User: The target is the RNA-binding S4 domain-containing protein from 16SrII.

Target sequence: MIKKFIVEINFNGVRLDDFVTSKIGLTKNQVHKLIANDQVLVNNVLVKKSNILKSRDLITINLSTLIEKSNFLFPINLNLDIIYEDDWAPKRPKYRVN

Starting nanobody, numbered sequentially along its chain: EVQLVESGGGTVQPGGSLRLSCEVSGTTLPINSMGWDRQAPGKQRELVATIFSDGTIFYADSVKGRFAISRDKDKNTVYLEMNNLKPEDTAVYYCDVQLIDSRTGDRPVSWGQGTQVTVSS

A model of the two together, with the target as the first chain:
């Protein structure tokens, strides 16, 4: 399962880990594990959890291997249902570039 | 210096179609995304559509199903097919590009001068 988000203007200047926590129904500790396992990309490159995001960044989250690798540590089934709402990011794109 | 040259704007009746194009030149930096913004009279500029270098596409809800973004990687050109146009689509449409400056970590966005699209009977 791969989720993709465009960073909206109201998230400009926020940390990667905070952004992912806000978009995915996982705890911040679970998000840190995703990032440490190289499962989160910013503009298709690996970055630190503290990376500062800019408006219009592309965030890619790979949860397919999370289900297999750390599923036993996370209540994944609810989070998978949340992930299937992929259009959530496009449904929030009333971006203001000003 | 980055240059963006838009074309294809004009006046059409409701239900009509237009195709915008934009060529990006004047940069050696990698392109992260190309897209289109618009600004209607009395409104803030809004993102219409974006296509990323990996092929990922986002649309504003107001144009989803009516507009189609595409690009020609060989020419650094982005297109916007606008179908079933409505009076609410009347705006100045701006081409945009987001670049990657890996030396500084910056991701600057540039946009063109804009092309007028008018939908009226």
């Amino acid at each position: 399962m791969i989720k993709k988000f465009i960073v909206e203007i109201n998230f400009n200047g926020v940390r990667l880990d905070d952004f992912v926590t806000s978009k995915i129904g996982l705890t911040k500790n679970q998000v840190h594990k995703l990032i440490a396992n190289d499962q989160v990309l910013v503009n298709n490159v690996l970055v630190k959890k503290s990376n500062i995001l800019k408006s219009r960044d592309l965030i890619t989250i790979n949860l397919s291997t999370l289900i297999e690798k750390s599923n036993f540590l996370f209540p994944i089934n609810l989070n998978l249902d949340i992930i299937y709402e992929d259009d959530w990011a496009p449904k929030r794109p009333k971006y203001r570039v000003n | 210096e980055v240059q963006l040259v838009e074309s294809g704007g004009g006046t059409v009746q409701p239900g009509g179609s237009l195709r915008l194009s934009c060529e990006v030149s004047g940069t050696t930096l990698p392109i992260n995304s190309m897209g289109w913004d618009r600004q209607a009279p009395g409104k803030q500029r809004e993102l219409v559509a974006t296509i990323f270098s990996d092929g990922t596409i986002f649309y504003a809800d107001s144009v989803k199903g009516r507009f189609a973004i595409s690009r020609d990687k060989d020419k650094n050109t982005v297109y916007l097919e606008m179908n079933n146009l409505k009076p609410e689509d009347t705006a100045v449409y701006y081409c945009d590009v987001q670049l990657i400056d890996s030396r500084t970590g910056d991701r600057p966005v540039s946009w063109g001068q804009g092309t007028q699209v008018t939908v009226s009977s």

Model: Every structure and outcome here comes from comparing computed models of the complex, and none is measured.

User: Compare a candidate carrying F58->S and Y59->P with the starting design, our incumbent. Which is predicted to bind more tightly?

Model: The incumbent. In the binder's CDR2, F58 lies across target K4, F5, I6 and L58, whereas serine reaches only I6, and the binder docks differently. Position 59 makes no steady contact either way. Losing the broad ring is a plausible cause, though proline could also distort the backbone.

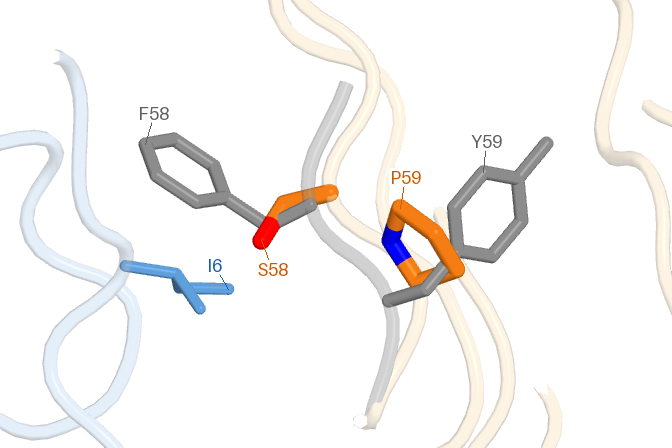
F58->S and Y59->P near target I6, with old side chains gray, new ones orange and target residues blue. Throughout, dashed lines are the polar contacts of just the one model drawn; a bond that most other predictions lack is treated as absent in the text.

User: Does D96->W do anything to predicted binding?

Model: Yes, it weakens it. D96 in CDR3 forms a salt bridge with target R56. Tryptophan rests against that arginine but cannot balance its charge. The binder shifts, gaining contacts elsewhere while losing others, including the salt bridge from its D54 to target K4.

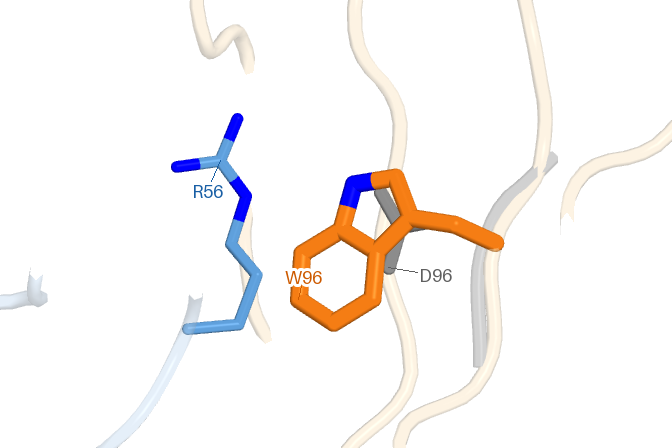
D96->W beside target R56.

User: Good or bad for modelled binding: T56->N?

Model: Bad. At this CDR2 position, asparagine keeps threonine's hydrogen bond to target K4 and its packing against K4 and L58, so the local contacts don't explain the drop. The pose moves, however, and binder D54 again loses its salt bridge to K4, which may be the cost.

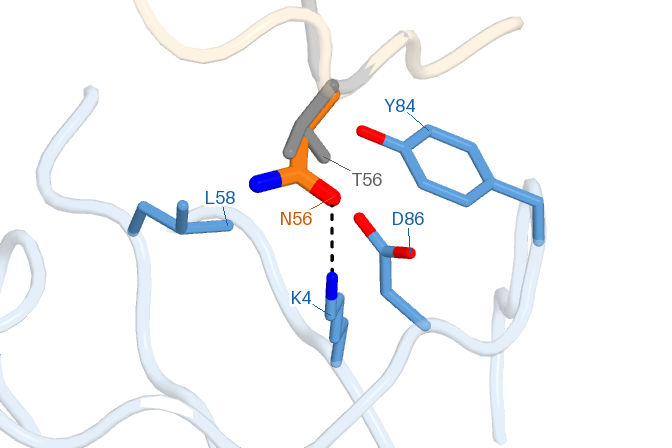
T56->N with target K4, L58, Y84 and D86.

User: Would you expect F58->N to loosen the binder's hold?

Model: Yes, it is predicted to loosen. Like serine, asparagine retains target I6 but gives up K4, F5 and L58. The binder shifts toward contacts with target I9, and its D106 parts from target K54. With no second change involved, this suggests that a small polar group cannot replace the ring.

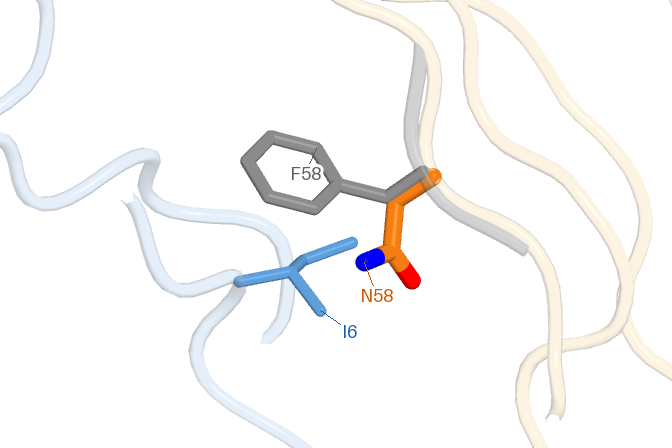
F58->N next to target I6.

User: How would binding shift if the binder took on F58->P?

Model: It would likely weaken sharply. The model cannot place this candidate reliably, so there are no new contacts to describe. Proline removes the aromatic cover over the target strand at K4 to I6, and may also disrupt the binder's backbone.

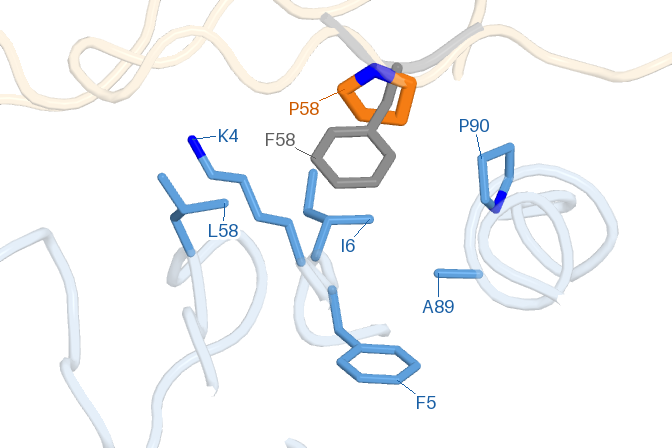
F58->P laid onto the incumbent's pose, with target K4, F5, I6 and L58.

User: Should I prioritize T50->V with S102->I when choosing binders to make?

Model: Yes, predicted binding rises, and this candidate becomes the incumbent. In CDR2, T50 sits against target I6, while valine only grazes I6 and R56. Position 102 in CDR3 has no steady contact before or after. As the pose shifts, binder S33 gains a hydrogen bond to target R56, but binder D37 loses its salt bridge there. These contacts don't clearly explain the gain, and neither change can take the credit alone.

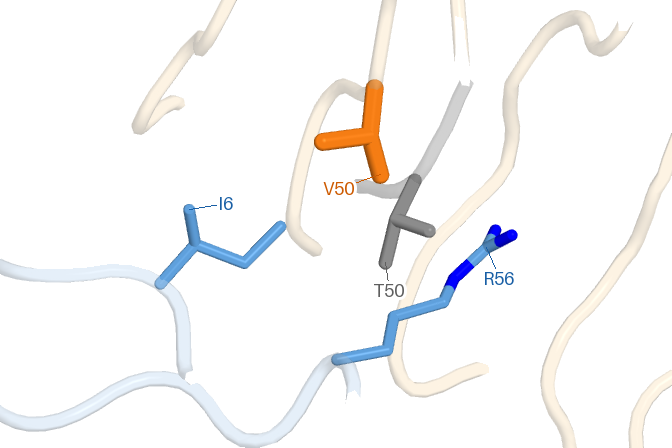
T50->V with target I6 and R56.

User: Which should bind more tightly, an N32->S candidate or this new incumbent?

Model: The incumbent is predicted to. N32 in CDR1 hydrogen-bonds to N43 in a target loop. Serine still touches N43 but loses the bond, perhaps because it is too short. New hydrogen bonds appear elsewhere in the shifted pose, while binder F58 slips off target F5.

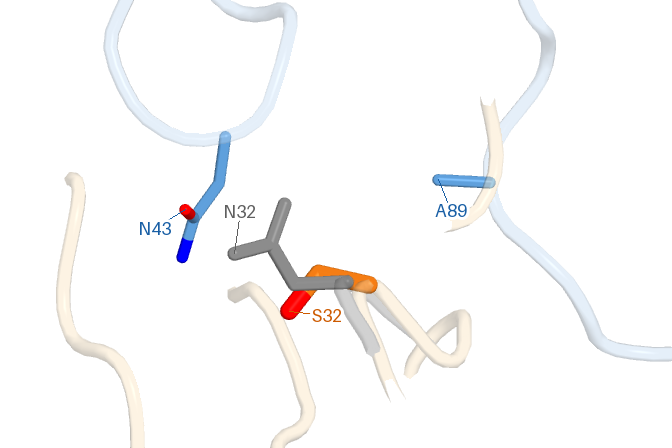
N32->S with target N43 and A89.

User: Does D101->N affect binding at all?

Model: Yes, it strengthens it in the model, and the change is carried forward. This CDR3 residue has no steady target contact as either aspartate or asparagine. The pose shifts and binder D106 even loses its salt bridge to target K54, so contacts offer no explanation. Removing the charge might alter how the loop settles.

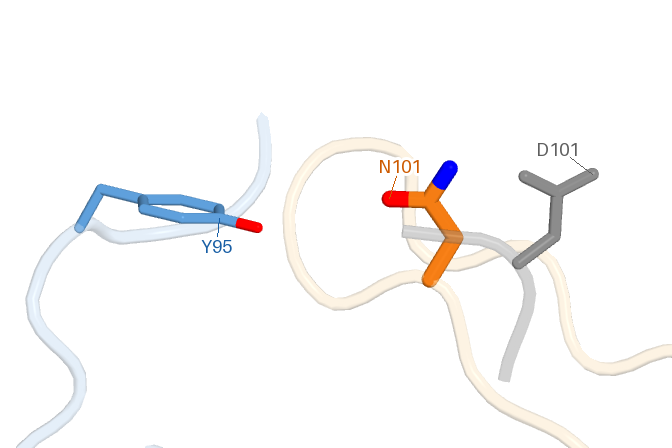
D101->N with target Y95.

User: Is D54->W together with G105->L good or bad for binding?

Model: Very bad, by prediction, and no dependable docking emerges. D54 in CDR2 pairs with the charge of target K4 and hydrogen-bonds to target N44, while G105 in CDR3 just brushes target V97. Tryptophan forfeits the charge pair, and leucine adds bulk where glycine allowed flexibility. Either could be responsible.

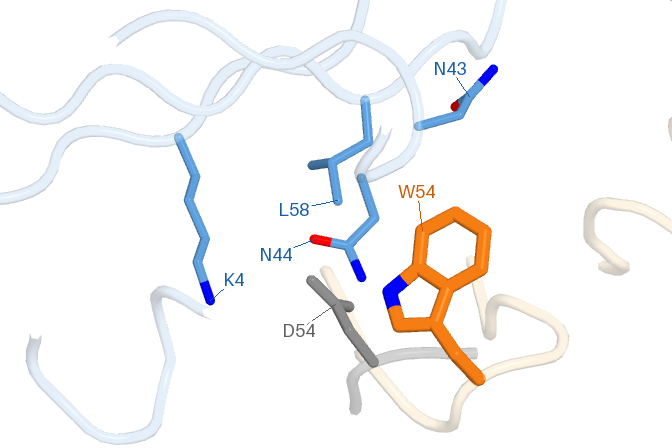
D54->W with target K4, N43, N44 and L58.

User: Would M34->Q with F52->V loosen the hold?

Model: Yes, it is expected to loosen greatly, leaving the binder's placement uncertain. M34 in CDR1 only skims target R56, but F52 in CDR2 nestles against target I6 and L58. Valine may be too small to fill that hydrophobic space, though a polar residue at 34 could also unsettle the nanobody's core.

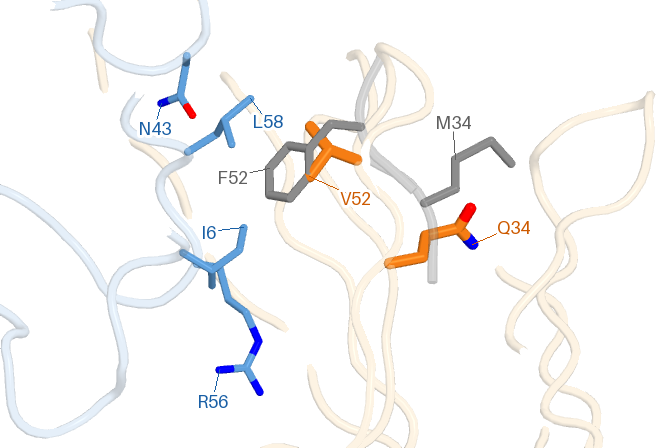
F52->V and M34->Q with target I6, N43, R56 and L58.

User: What happens to binding with N32->A and R103->Y?

Model: It would probably fall a long way. Alanine still touches target N43 but cannot make asparagine's side-chain hydrogen bond, and binder F58 leaves target F5, both as with serine. In CDR3, position 103 trades a faint contact with target V97 for one with target R96. The echo of N32->S points toward position 32, without clearing the tyrosine.

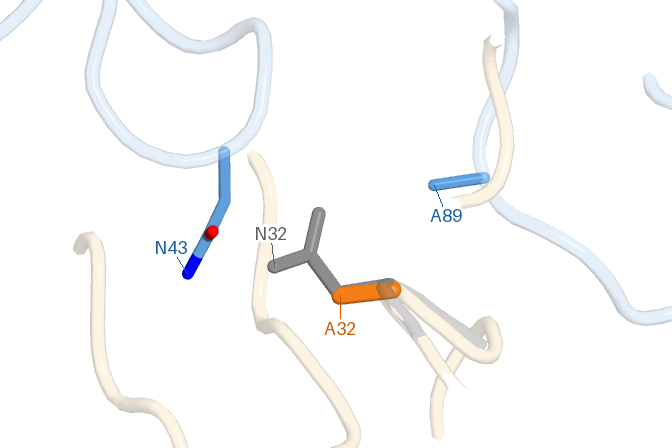
N32->A with target N43 and A89.

User: Is a candidate with F52->Y, D96->N and R103->Y worth prioritizing?

Model: No, predicted binding falls. Y52 keeps the packing against target I6 and L58 and adds a hydrogen bond to the backbone of target R56. N96 holds R56 by a hydrogen bond in place of a salt bridge, and Y103 has no steady contact. Binder D37 regains its bridge to R56 while binder S33 lets go. A drop after losing the charge at 96 agrees with D96->W, but the changes can't be separated.

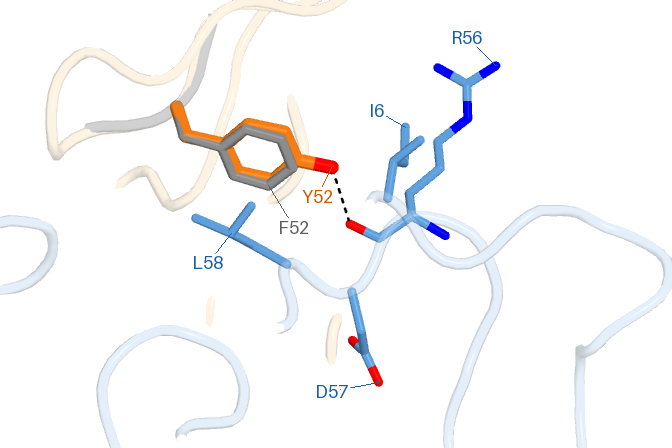
F52->Y with target I6, R56, D57 and L58.

User: Between V50->D and the incumbent, which binds more tightly?

Model: The incumbent, by a wide predicted margin. Aspartate replaces valine's light contacts with target I6 and R56 by a salt bridge to R56, while binder Q98 stops packing against that arginine. Burying a charge beside hydrophobic I6, with binder D96 already serving R56, probably costs more than the bridge returns.

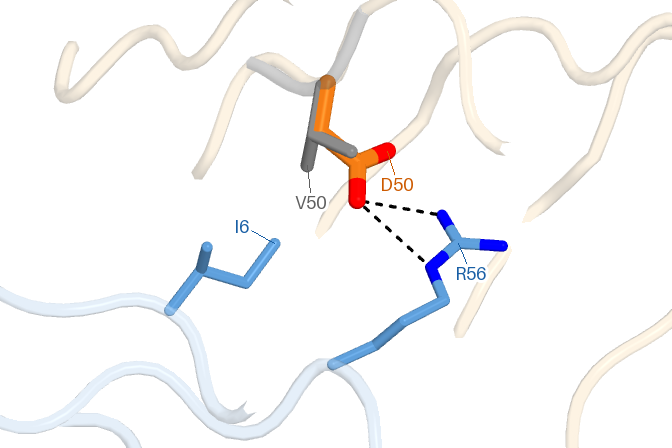
V50->D with target I6 and R56.

User: Do D54->L, R103->L and R107->E together do anything to binding?

Model: Yes, they weaken it severely in the model, which finds no trustworthy arrangement. Leucine at 54 cannot pair with target K4, and R103 had only a glancing contact with target V97. R107 in CDR3 lies along target K54 and forms a salt bridge with target D57. Glutamate might suit the lysine but would repel the aspartate. No single change is isolated.

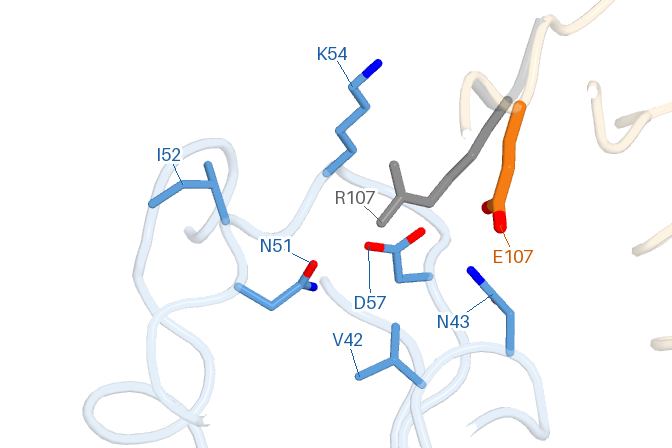
R107->E laid onto the incumbent's pose, with target I52, K54 and D57.

User: Good or bad: V50->T, T104->N and P108->S?

Model: Good for predicted binding, and this becomes the incumbent. The restored T50 sits against target I6 again, while CDR3 residues N104 and S108 make no steady contact. Binder D37 recovers its salt bridge to target R56, F52 regains target D57, and Q98 hydrogen-bonds to the R56 backbone, although S33 loses its bond. The credit belongs to the set, but the reversal suggests that valine is dispensable.

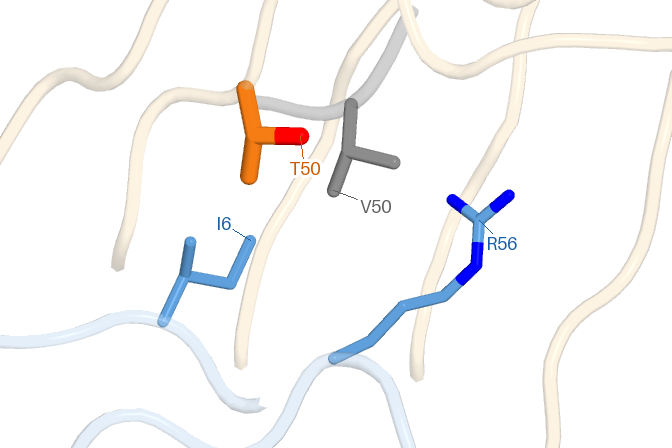
V50->T with target I6 and R56.

User: Would you expect F52->K to loosen the hold?

Model: Yes, drastically, and the model no longer settles on a binding position. F52 fits against target I6, D57 and L58. Lysine removes the flat hydrophobic ring and would bring a positive charge near target R56, both likely penalties. This change comes alone, so it shows the position's sensitivity directly.

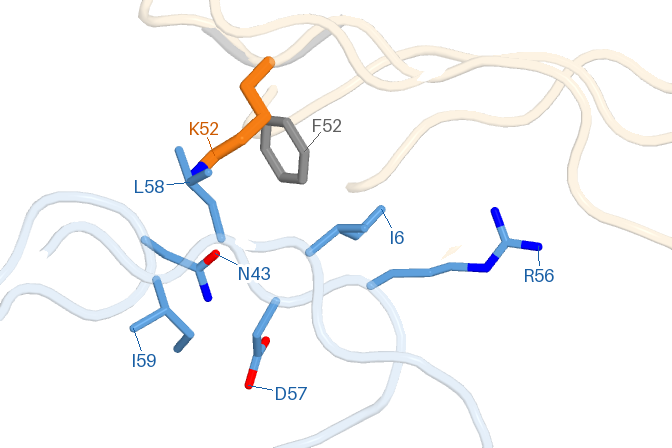
F52->K laid onto the incumbent's pose, with target I6, R56, D57 and L58.

User: How would binding shift with N32->S on the current incumbent?

Model: It would likely drop steeply, more than it did earlier. Serine loses the hydrogen bond to target N43 and merely brushes N43, W88 and A89. Binder F58 also leaves target K4 and F5, and F52 leaves target D57. N32 seems to help keep the CDR2 rings seated.

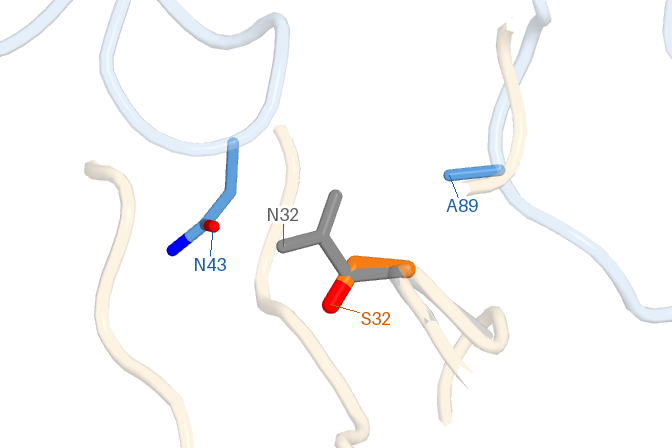
N32->S with target N43 and A89.

User: Should I prioritize D54->G, R103->K and R107->K?

Model: No, predicted binding falls heavily, with no credible docked structure. Glycine removes the salt bridge to target K4, and position 103 only grazed target V97. Lysine at 107 keeps the charge but may not reach both target D57 and the backbone of target I52 as arginine does. Every candidate replacing D54 fares very poorly, though always alongside other changes.

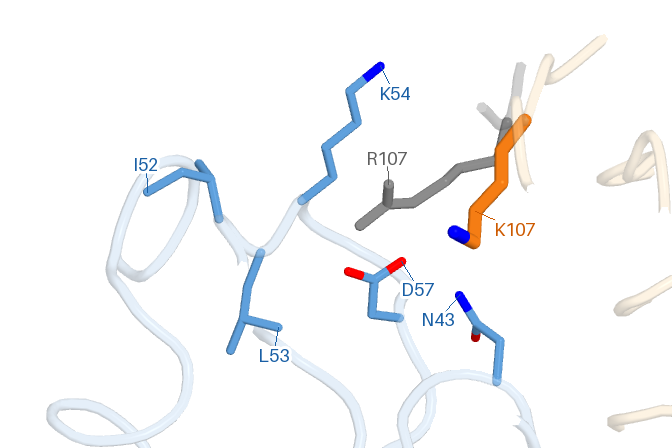
R107->K laid onto the incumbent's pose, with target I52, K54 and D57.

User: Which design comes out best overall?

Model: The incumbent, which differs from the start by D101->N, S102->I, T104->N and P108->S: EVQLVESGGGTVQPGGSLRLSCEVSGTTLPINSMGWDRQAPGKQRELVATIFSDGTIFYADSVKGRFAISRDKDKNTVYLEMNNLKPEDTAVYYCDVQLINIRNGDRSVSWGQGTQVTVSS

Its modelled interface is confident, and it is predicted to bind far better than the start. All the retained changes lie in CDR3 and lack steady target contacts, so they may act through the loop's shape or charge.

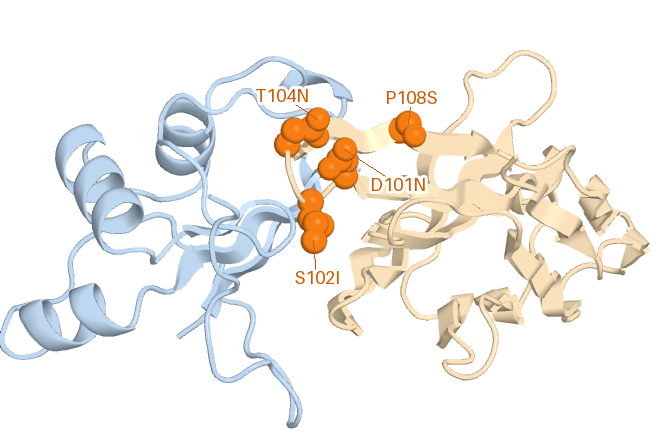
The final complex, with the target pale blue, the binder pale orange and the side chains that differ from the start as orange spheres.

User: What does this target want from a binder?

Model: The predictions favor phenylalanines at binder positions 52 and 58, covering the target strands around I6 and L58, with a small uncharged residue at 50. Around that patch, they favor asparagine at binder 32 for target N43, threonine at 56 for target K4, and aspartate at 96 for target R56, supported by framework D37 and CDR3 Q98. Binder D54 facing target K4 and binder R107 facing target D57 also look worth keeping, though neither is changed alone.

They disfavor replacing the rings with small, polar or charged residues, shortening residue 32, removing the charge at 96, or placing an acid at 50, even when it makes a salt bridge. The modelled room for improvement lies in the CDR3 positions that stay clear of the target.